A minibinder for UPF0292 protein SAMN04515625_1827

The binder covers a mixed surface on UPF0292 protein SAMN04515625_1827 from Methanohalophilus: helices bearing charged side chains and exposed leucines, next to loops rich in aspartate. It is a minibinder of 64 residues in two helices, and it starts with the first lying against the target. All structures and binding effects described here come from computation, and none has been measured.

Target sequence: MSSFLNNSSLTPSSMYEIKRRYELLEELRKELIKCSDEGDIILVEGKRDVSSLRSLGIHGIIKKVTHIPLLDLSEKLREMDRCVIILTDWDRRGNMLAEKISTDLEYMDVDVDTSIRNRFVSLVQKEIKDVESLDRHMKKMKDTVLQQY

Starting binder: PMTIRQLRRLIRRLRRSLNEIKFEAFASDAPDGETARFFRNEFRRLLRALFIVRRELRRAERRQ

A model of the two together, with the target as the first chain:
């Protein structure tokens, strides 16, 4: 049986699941904003990921992982002495980067948060695979929830 | 004795754990009574620990 929703699955039960997932995504967005406002550094893969996060209201430090060797990045992050939030894409390459960067930073005794990323992934991985799409995806879900009224 | 840096780091880790427990509880969607009790007990334990560590941080900041 396909996990694909049909028109009959827009029932109250189906809308409940969409609303619940949106609520969890919105709470994660607020958590990320709070972490960023407190000085946590967010690591992403590219400039479109930065644009997506800025659109979601994240205004703190965001660094792109693809511009310098990972060891050099890890040393710079250690010197900044801030919590580092890993937010690479959840395709094959992004998962590999998340694991490698997290391992390197933990080895250097840098406080690393992979929990926010893992929770985003659990909510959206069937529909999108990157941070770049996150702002549009959340807007689409918000519009879906609000259109029923 | 823990330094201000160590206390702030511990607070962030405790908040992260609280957020994870909240997420897991919501994602479980009507867990059985034993599972629900586990989530409530863990949440309360983390909140208590967070209160204690925040108090220790305030004490450490006043000594600085």
């Amino acid at each position: 049986m396909s996990s694909f929703l049909n028109n009959s699955s827009l029932t109250p039960s189906s809308m409940y699941e969409i609303k619940r997932r949106y609520e969890l995504l919105e709470e994660l967005r607020k958590e990320l904003i709070k972490c960023s406002d407190e000085g946590d550094i967010i690591l992403v893969e590219g400039k479109r990921d930065v644009s997506s996060l800025r659109s979601l209201g994240i205004h703190g430090i965001i660094k792109k992982v693809t511009h310098i060797p990972l060891l050099d990045l890890s040393e710079k992050l250690r010197e900044m002495d801030r919590c580092v939030i890993i937010l690479t894409d959840w395709d094959r390459r992004g998962n590999m980067l998340a694991e490698k960067i997290s391992t390197d930073l933990e080895y250097m005794d840098v406080d690393v948060d992979t929990s926010i990323r893992n929770r985003f992934v659990s909510l959206v991985q069937k529909e999108i695979k990157d941070v770049e799409s996150l702002d549009r995806h959340m807007k689409k879900m918000k519009d879906t929830v609000l259109q029923q009224y | 004795p823990m330094t201000i840096r160590q206390l702030r780091r511990l607070i962030r880790r405790l908040r992260r754990s609280l957020n994870e427990i909240k997420f897991e509880a919501f994602a479980s969607d009507a867990p059985d009574g034993e599972t629900a009790r586990f989530f409530r007990n863990e949440f309360r334990r983390l909140l208590r620990a967070l209160f204690i560590v925040r108090r220790e941080l305030r004490r450490a900041e006043r000594r600085q």

Each mutant is made from the template, meaning the best design so far, and compared with it. Mutations are always in the binder, and the partners they touch belong to the target.

What happens with Arg16→Leu and Glu20→Gln? Arg16 forms salt bridges with target Asp111 and Asp113, and Glu20 hydrogen-bonds to target Ser115.

Prediction: The pair is predicted to be strongly deleterious. Gln20 finds a hydrogen bond to target Arg119, but Leu16 only grazes the surface, and binder Arg9 loosens its hold on target Asp109. Leaving two aspartates without their positive partner is a likely cost, although neither mutation is tested alone.

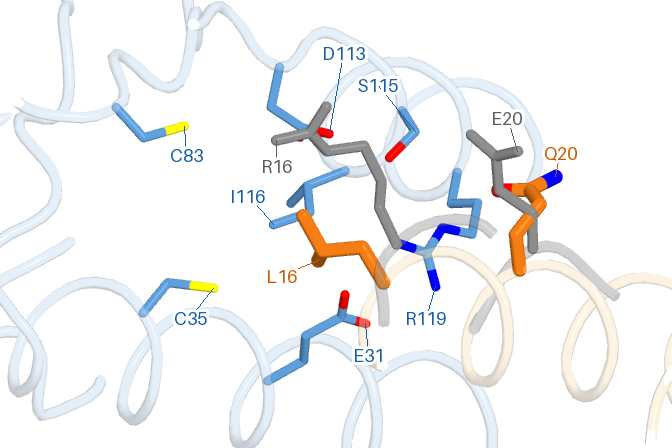
Arg16→Leu and Glu20→Gln near target Asp113, Ser115 and Arg119, with old side chains in gray, new ones in orange and target residues in blue. Each close-up shows one of several predicted models, with close polar atoms joined by dashes; the description keeps to bonds found in a majority of the models.

What about Arg9→Ile, Arg15→Gln and Ala27→Leu? Arg9 pairs with target Asp109 and rests on Asp111. Arg15 pairs with target Glu38 but lies near the like-charged Lys34, while Ala27 just brushes target Arg20.

Prediction: Predicted affinity rises, and this mutant becomes the template. Ile9 keeps the packing on target Asp111, Gln15 has no lasting partner, and Leu27 lightly touches target Arg20 and Leu24. Binder Arg5, already paired with target Asp81, now also engages Asp109. Relief of the repulsion from Lys34 may help, but the three mutations cannot be separated.

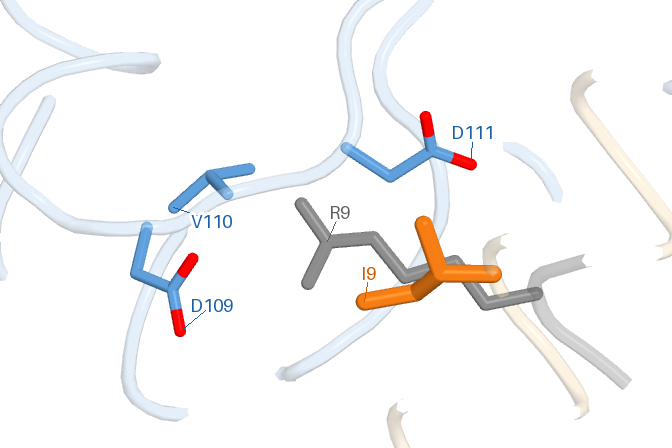
Arg9→Ile beside target Asp109, Val110 and Asp111.

How do Glu20→Val and Glu42→Gln fare? Glu20 hydrogen-bonds to target Ser115, whereas Glu42, on the second helix, has no regular partner.

Prediction: The change is predicted to be neutral, and the template stays. Val20 makes only glancing contact with target Ser115 and Arg119, and Gln42 remains out of the interface. The hydrogen bond to the serine appears dispensable.

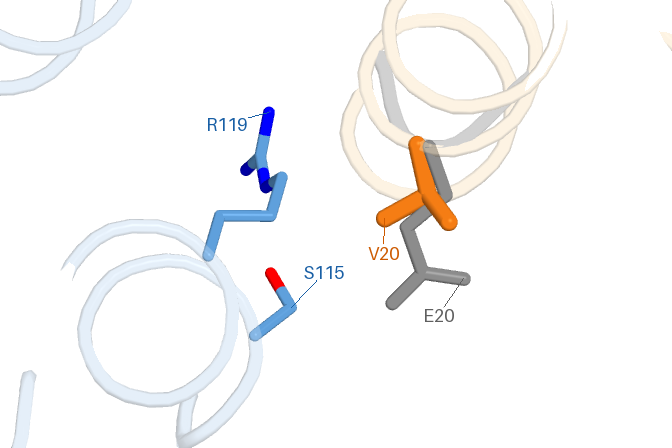
Glu20→Val with target Ser115 and Arg119.

What follows from Asp29→Gly, Arg37→Gln and Leu46→Val? Asp29, in the binder's loop, hydrogen-bonds to target Tyr16 and pairs with Arg20, close to the negative Glu17. The other two lie on the second helix, without steady target contacts.

Prediction: These mutations are predicted to be tolerated, with no gain to carry forward. Gly29 scarcely reaches target Arg20, and the other two still have no partners. Losing the repulsion from target Glu17 may offset the lost bonds.

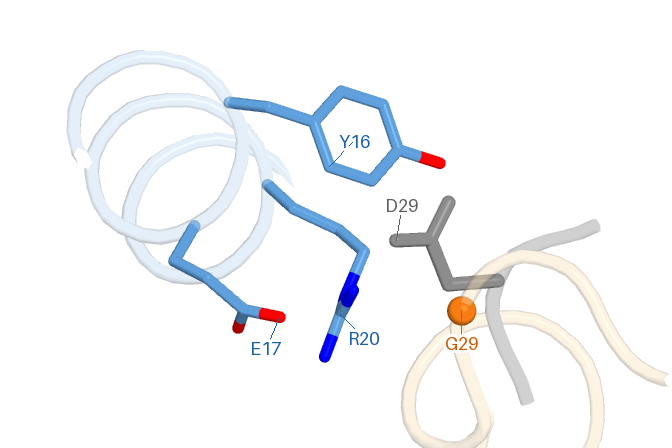
Asp29→Gly near target Tyr16, Glu17 and Arg20.

What do Arg5→Lys and Phe26→Arg do? Arg5, though near target Arg78, forms salt bridges with Asp81 and Asp109 and hydrogen-bonds to the Asp109 backbone. Phe26 lies on target Leu24, its backbone bonded to target Arg20.

Prediction: This mutant is a poorer predicted binder. Arg26 keeps both contacts and adds a salt bridge with target Glu27, but Lys5 holds only Asp81. Lysine's single amino group probably cannot span two partners as arginine's broad guanidinium group does.

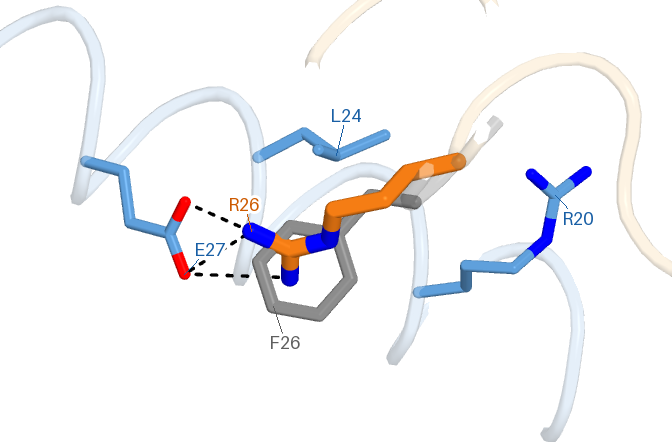
Phe26→Arg with target Arg20, Leu24 and Glu27.

What is the effect of Arg16→Phe, Asn19→Lys and Leu46→Val? Arg16 bridges target Asp111 and Asp113, Asn19 hydrogen-bonds to target Glu31, and Leu46 is outside the interface.

Prediction: Together they are predicted to impair binding severely, and the model cannot place the binder reliably. With no contacts to read, the cause is uncertain, but an uncharged ring seems a poor match for two carboxylates.

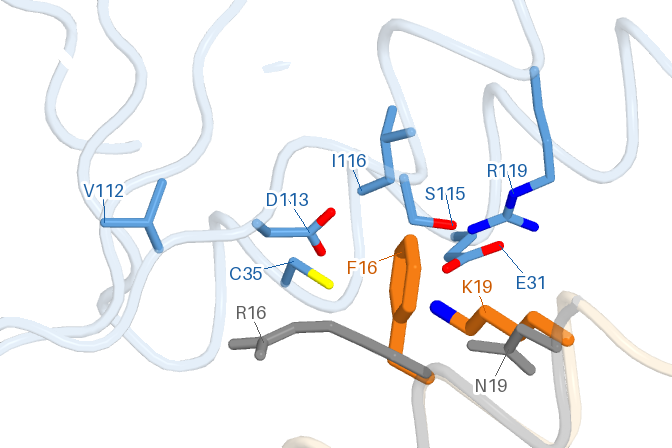
Arg16→Phe and Asn19→Lys, overlaid on the template's pose near target Glu31 and Asp113.

How does the binder respond to Ile9→Tyr, Phe26→Trp and Asp29→Gln? Ile9 rests on target Asp111, Phe26 on Leu24, and Asp29 bonds to Tyr16 and Arg20.

Prediction: Predicted affinity falls sharply. Tyr9 still meets target Asp111 and Trp26 covers Arg20 and Leu24, while Gln29 gives up the loop's bonds. Binder Arg5 also loses target Asp109. The larger rings may shift the helix, though no single mutation can be blamed.

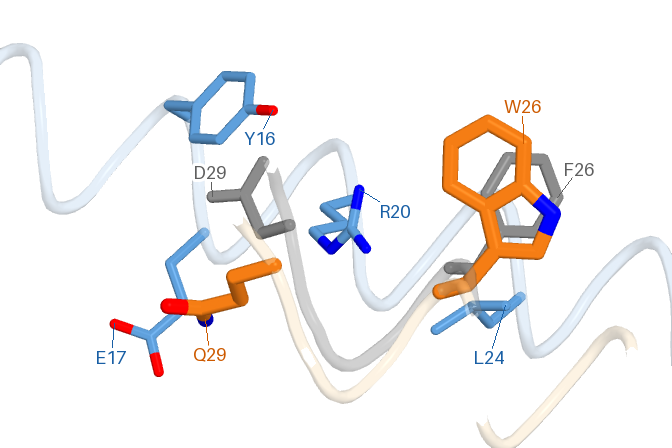
Phe26→Trp and Asp29→Gln among target Tyr16, Glu17, Arg20 and Leu24.

What comes of Glu20→Val with Phe26→Lys? Glu20 bonds to target Ser115, and Phe26 lies on target Leu24 with its backbone held by Arg20.

Prediction: The pair is predicted to be beneficial and becomes the new template. Val20 sits against target Arg119. Lys26 preserves the old contacts and adds a salt bridge with target Glu27. Since Glu20→Val appeared in a neutral mutant, lysine is the likelier source of the gain: its hydrocarbon stem can cover the leucine while its tip reaches the acid.

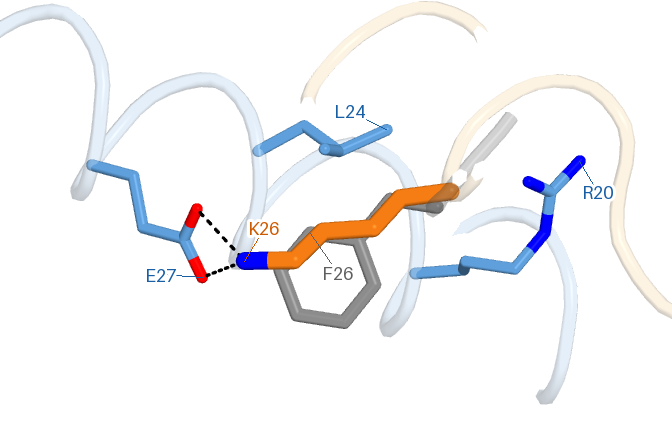
Phe26→Lys with target Arg20, Leu24 and Glu27.

What about Arg5→Lys, Arg13→Gln and Arg63→Ala? Arg5 links target Asp81 and Asp109, Arg13 skims target Asp111, and Arg63 has no steady partner.

Prediction: The combination is predicted to be damaging. Gln13 gains a hydrogen bond to target Asp111 and Ala63 stays clear, but Lys5 again lets go of Asp109, which probably outweighs the new bond.

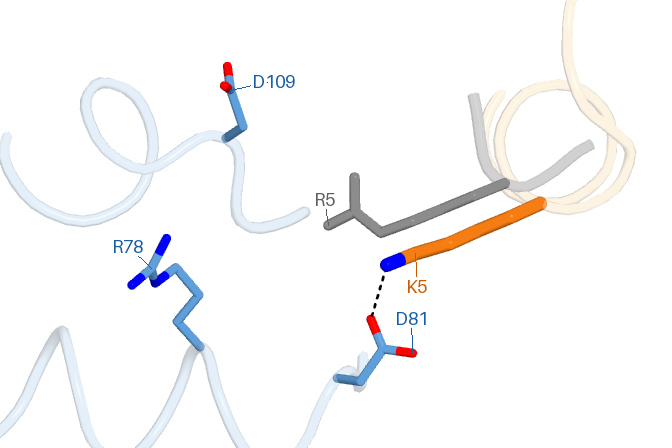
Arg5→Lys near target Arg78, Asp81 and Asp109.

How does Arg5→Lys fare alongside Arg40→Lys and Asn41→Asp? Of the original residues, only Arg5 holds the target, through Asp81 and Asp109.

Prediction: Predicted affinity drops. The two second-helix positions remain away from the target, and Lys5 pairs with Asp81 alone. As the only mutation at the interface, Arg5→Lys is the most plausible cause.

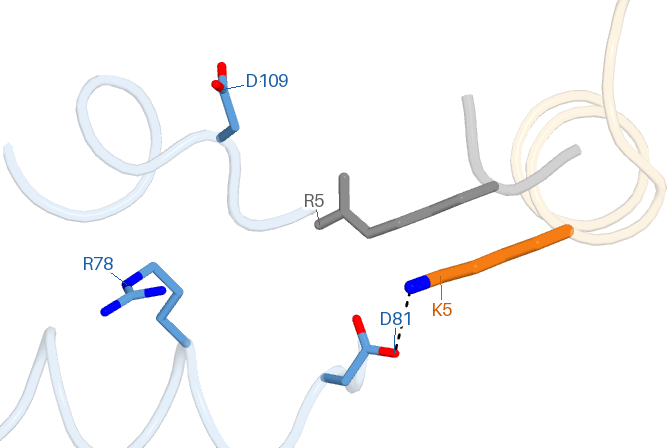
Arg5→Lys and the target's Arg78, Asp81 and Asp109.

And what of Arg5→Lys with Asp29→Gly? Arg5 ties the start of the helix to target Asp81 and Asp109, while Asp29 ties the loop to target Tyr16 and Arg20.

Prediction: The result is a poorer predicted binder. Lys5 retains just the Asp81 bridge, and Gly29 hardly meets target Arg20. Glycine was tolerated here in the previous template, so suspicion again falls on the lysine.

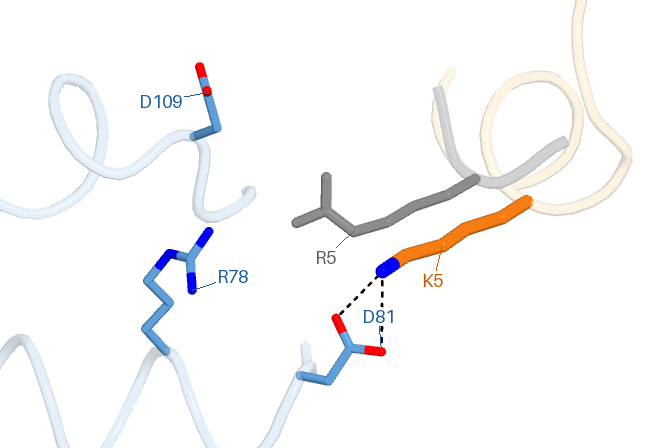
Arg5→Lys shown with target Arg78, Asp81 and Asp109.

What happens with Arg16→Glu, Phe23→Ile and Leu27→Ile? In this template Arg16 pairs with target Asp113, Phe23 nestles among target Leu24, Arg119 and Leu123, and the Leu27 backbone bonds to target Arg20.

Prediction: This mutant is predicted to be highly deleterious, and no dependable binding pose emerges. Glu16 would put a negative charge beside target Asp113, and Ile23 would fill less of the hydrophobic patch. Either could contribute.

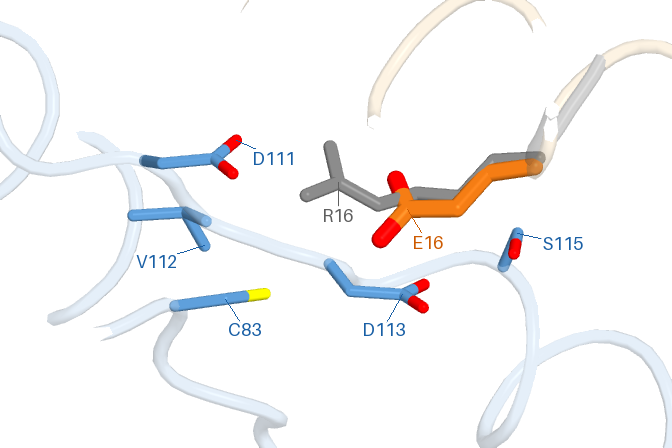
Arg16→Glu, superimposed on the template's pose near target Asp111 and Asp113.

What do Arg12→Lys and Asp29→Trp bring? Arg12 leans on target Cys83, and Asp29 bonds to target Tyr16 and Arg20.

Prediction: They are predicted to impair binding. Lys12 keeps target Cys83 and gains salt bridges with Glu38 and Asp40. Trp29 lies against target Tyr16 without the former polar bonds, and binder Arg5 loses target Asp109. The new bridges may be too exposed to water to repay these losses.

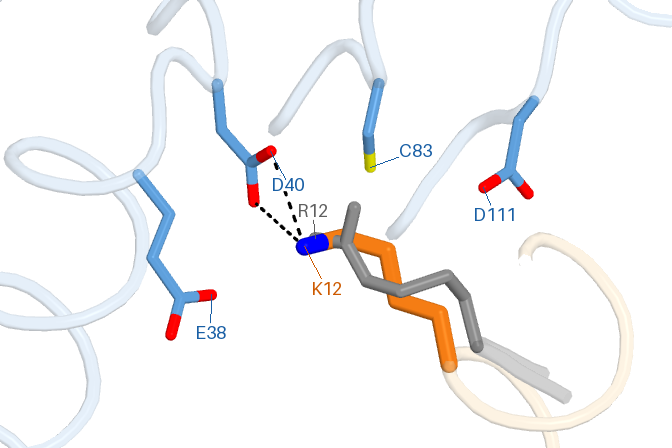
Arg12→Lys with target Glu38, Asp40 and Cys83.

How do Arg16→Lys, Asn19→His and Phe23→Leu fare? The original residues hold target Asp113, Glu31 and the Leu24 and Leu123 patch, respectively.

Prediction: Predicted affinity falls steeply, leaving the binder's position unresolved. Each substitution is fairly conservative, yet together they alter the middle of the interface. Keeping a positive charge at binder position 16 is not enough in this combination, which suggests that shape matters too.

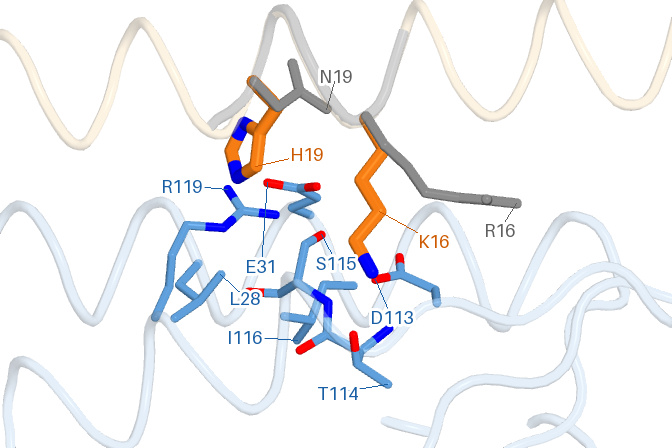
Arg16→Lys and Asn19→His, laid onto the template's pose near target Glu31 and Asp113.

What follows from Phe23→Tyr and Ser28→Trp? Phe23 contacts target Leu24, Arg119 and Leu123, while Ser28 only brushes target Arg20.

Prediction: The pair is predicted to be deleterious. Tyr23 keeps the ring's contacts and adds a hydrogen bond to target Ser122, Trp28 remains peripheral, and binder Val20 comes off target Arg119. Fitting the hydroxyl may nudge the helix, but the contacts do not clearly explain the loss.

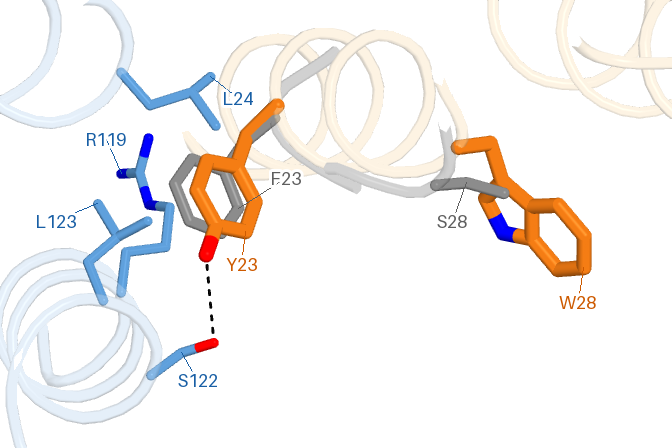
Phe23→Tyr among target Leu24, Arg119, Ser122 and Leu123.

What is the effect of Lys26→Asp and Leu27→Glu? Lys26 covers target Leu24 and pairs with Glu27, and both binder residues bond to target Arg20 through their backbones.

Prediction: The mutations are predicted to be very damaging, with no trustworthy pose. Asp26 would face target Glu27 with a like charge, and both acids would bring charge near Leu24 in place of hydrocarbon. These are plausible reasons, though their shares are unknown.

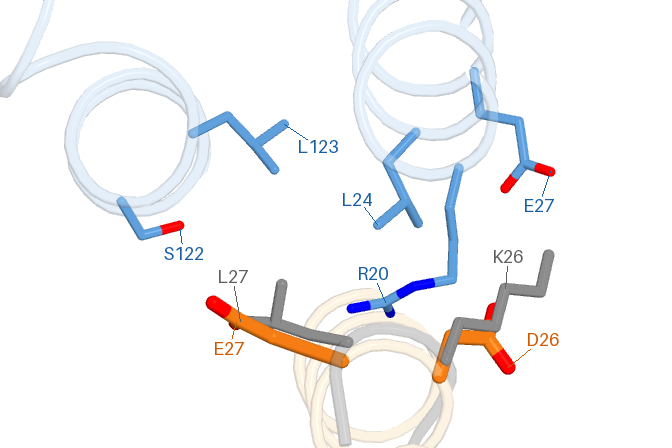
Lys26→Asp and Leu27→Glu, overlaid on the template's pose near target Arg20, Leu24 and Glu27.

What comes of Arg5→Trp, Asn19→Lys and Lys26→Tyr? Arg5 pairs with target Asp81 and Asp109, Asn19 bonds to Glu31, and Lys26 pairs with Glu27 while covering Leu24.

Prediction: Predicted affinity declines. Trp5 lies on target Arg78 and Asp109 and hydrogen-bonds to Asp81. Lys19 forms a salt bridge with target Glu31, and Tyr26 contacts target Arg20, Leu24 and Glu23. The added packing and new bridge apparently fail to replace the charge pairs lost at binder positions 5 and 26.

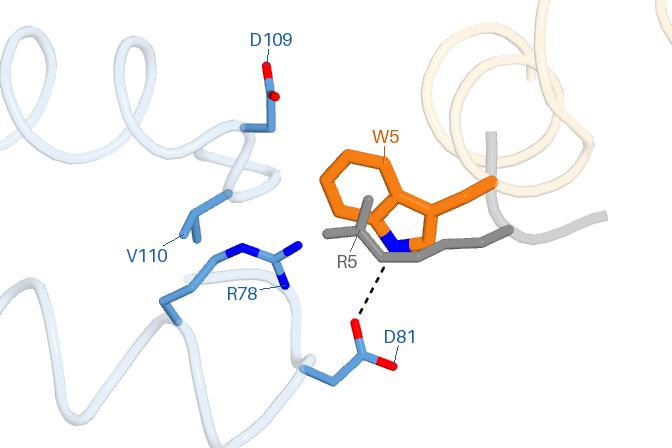
Arg5→Trp with target Arg78, Asp81 and Asp109.

How does the binder respond to Arg12→Gly and Arg16→Asn? Arg12 rests on target Cys83, and Arg16 pairs with target Asp113.

Prediction: This is a far poorer predicted binder, and its placement is unreliable. Glycine removes a side chain and tends to destabilize helices, while asparagine is short and uncharged. Every mutant that replaces Arg16 fares much worse, although each carries other mutations too.

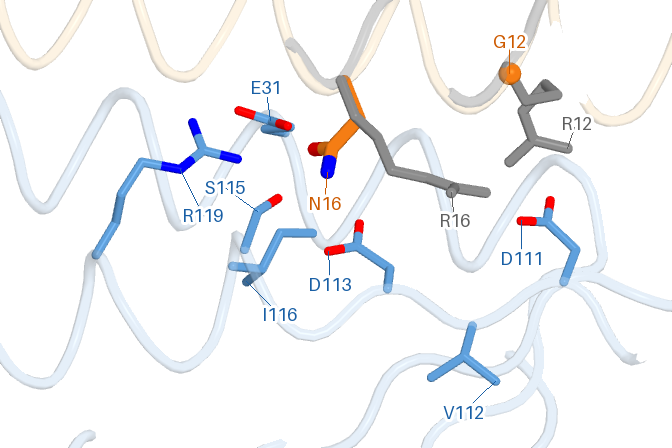
Arg12→Gly and Arg16→Asn, superimposed on the template's pose near target Asp111 and Asp113.

The best design carries Arg9→Ile, Arg15→Gln, Glu20→Val, Phe26→Lys and Ala27→Leu. It is a far better predicted binder than the starting design, and its interface is modelled with confidence.

Final binder: PMTIRQLRILIRRLQRSLNVIKFEAKLSDAPDGETARFFRNEFRRLLRALFIVRRELRRAERRQ

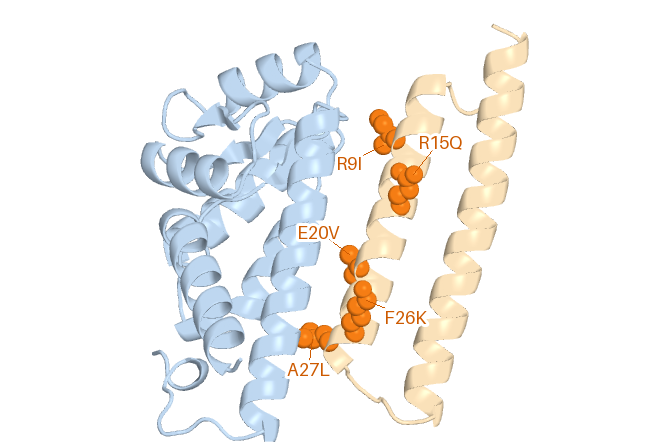
The final complex, with the target in pale blue, the binder in pale orange and side chains that differ from the start as orange spheres.

What does this target want from a binder? The predictions favor a helix with two arginines facing the acidic loops: Arg5 spanning target Asp81 and Asp109, and Arg16 against target Asp113. They favor lysine at binder position 26, long enough to cover target Leu24 and positive enough to pair with Glu27. They also support keeping Phe23 on the target's leucine patch and Asn19 at target Glu31, though these are only ever changed alongside other residues.

Aliphatic side chains suit binder positions 9, 20 and 27. The loop's Asp29 can give way to glycine, at least in one template, and the second-helix positions tested make no steady contact with the target. The predictions argue against shortening Arg5 to lysine, replacing Arg16, placing acids at positions 26 and 27 together, and adding bulky rings whose new contacts come at the expense of existing charge pairs.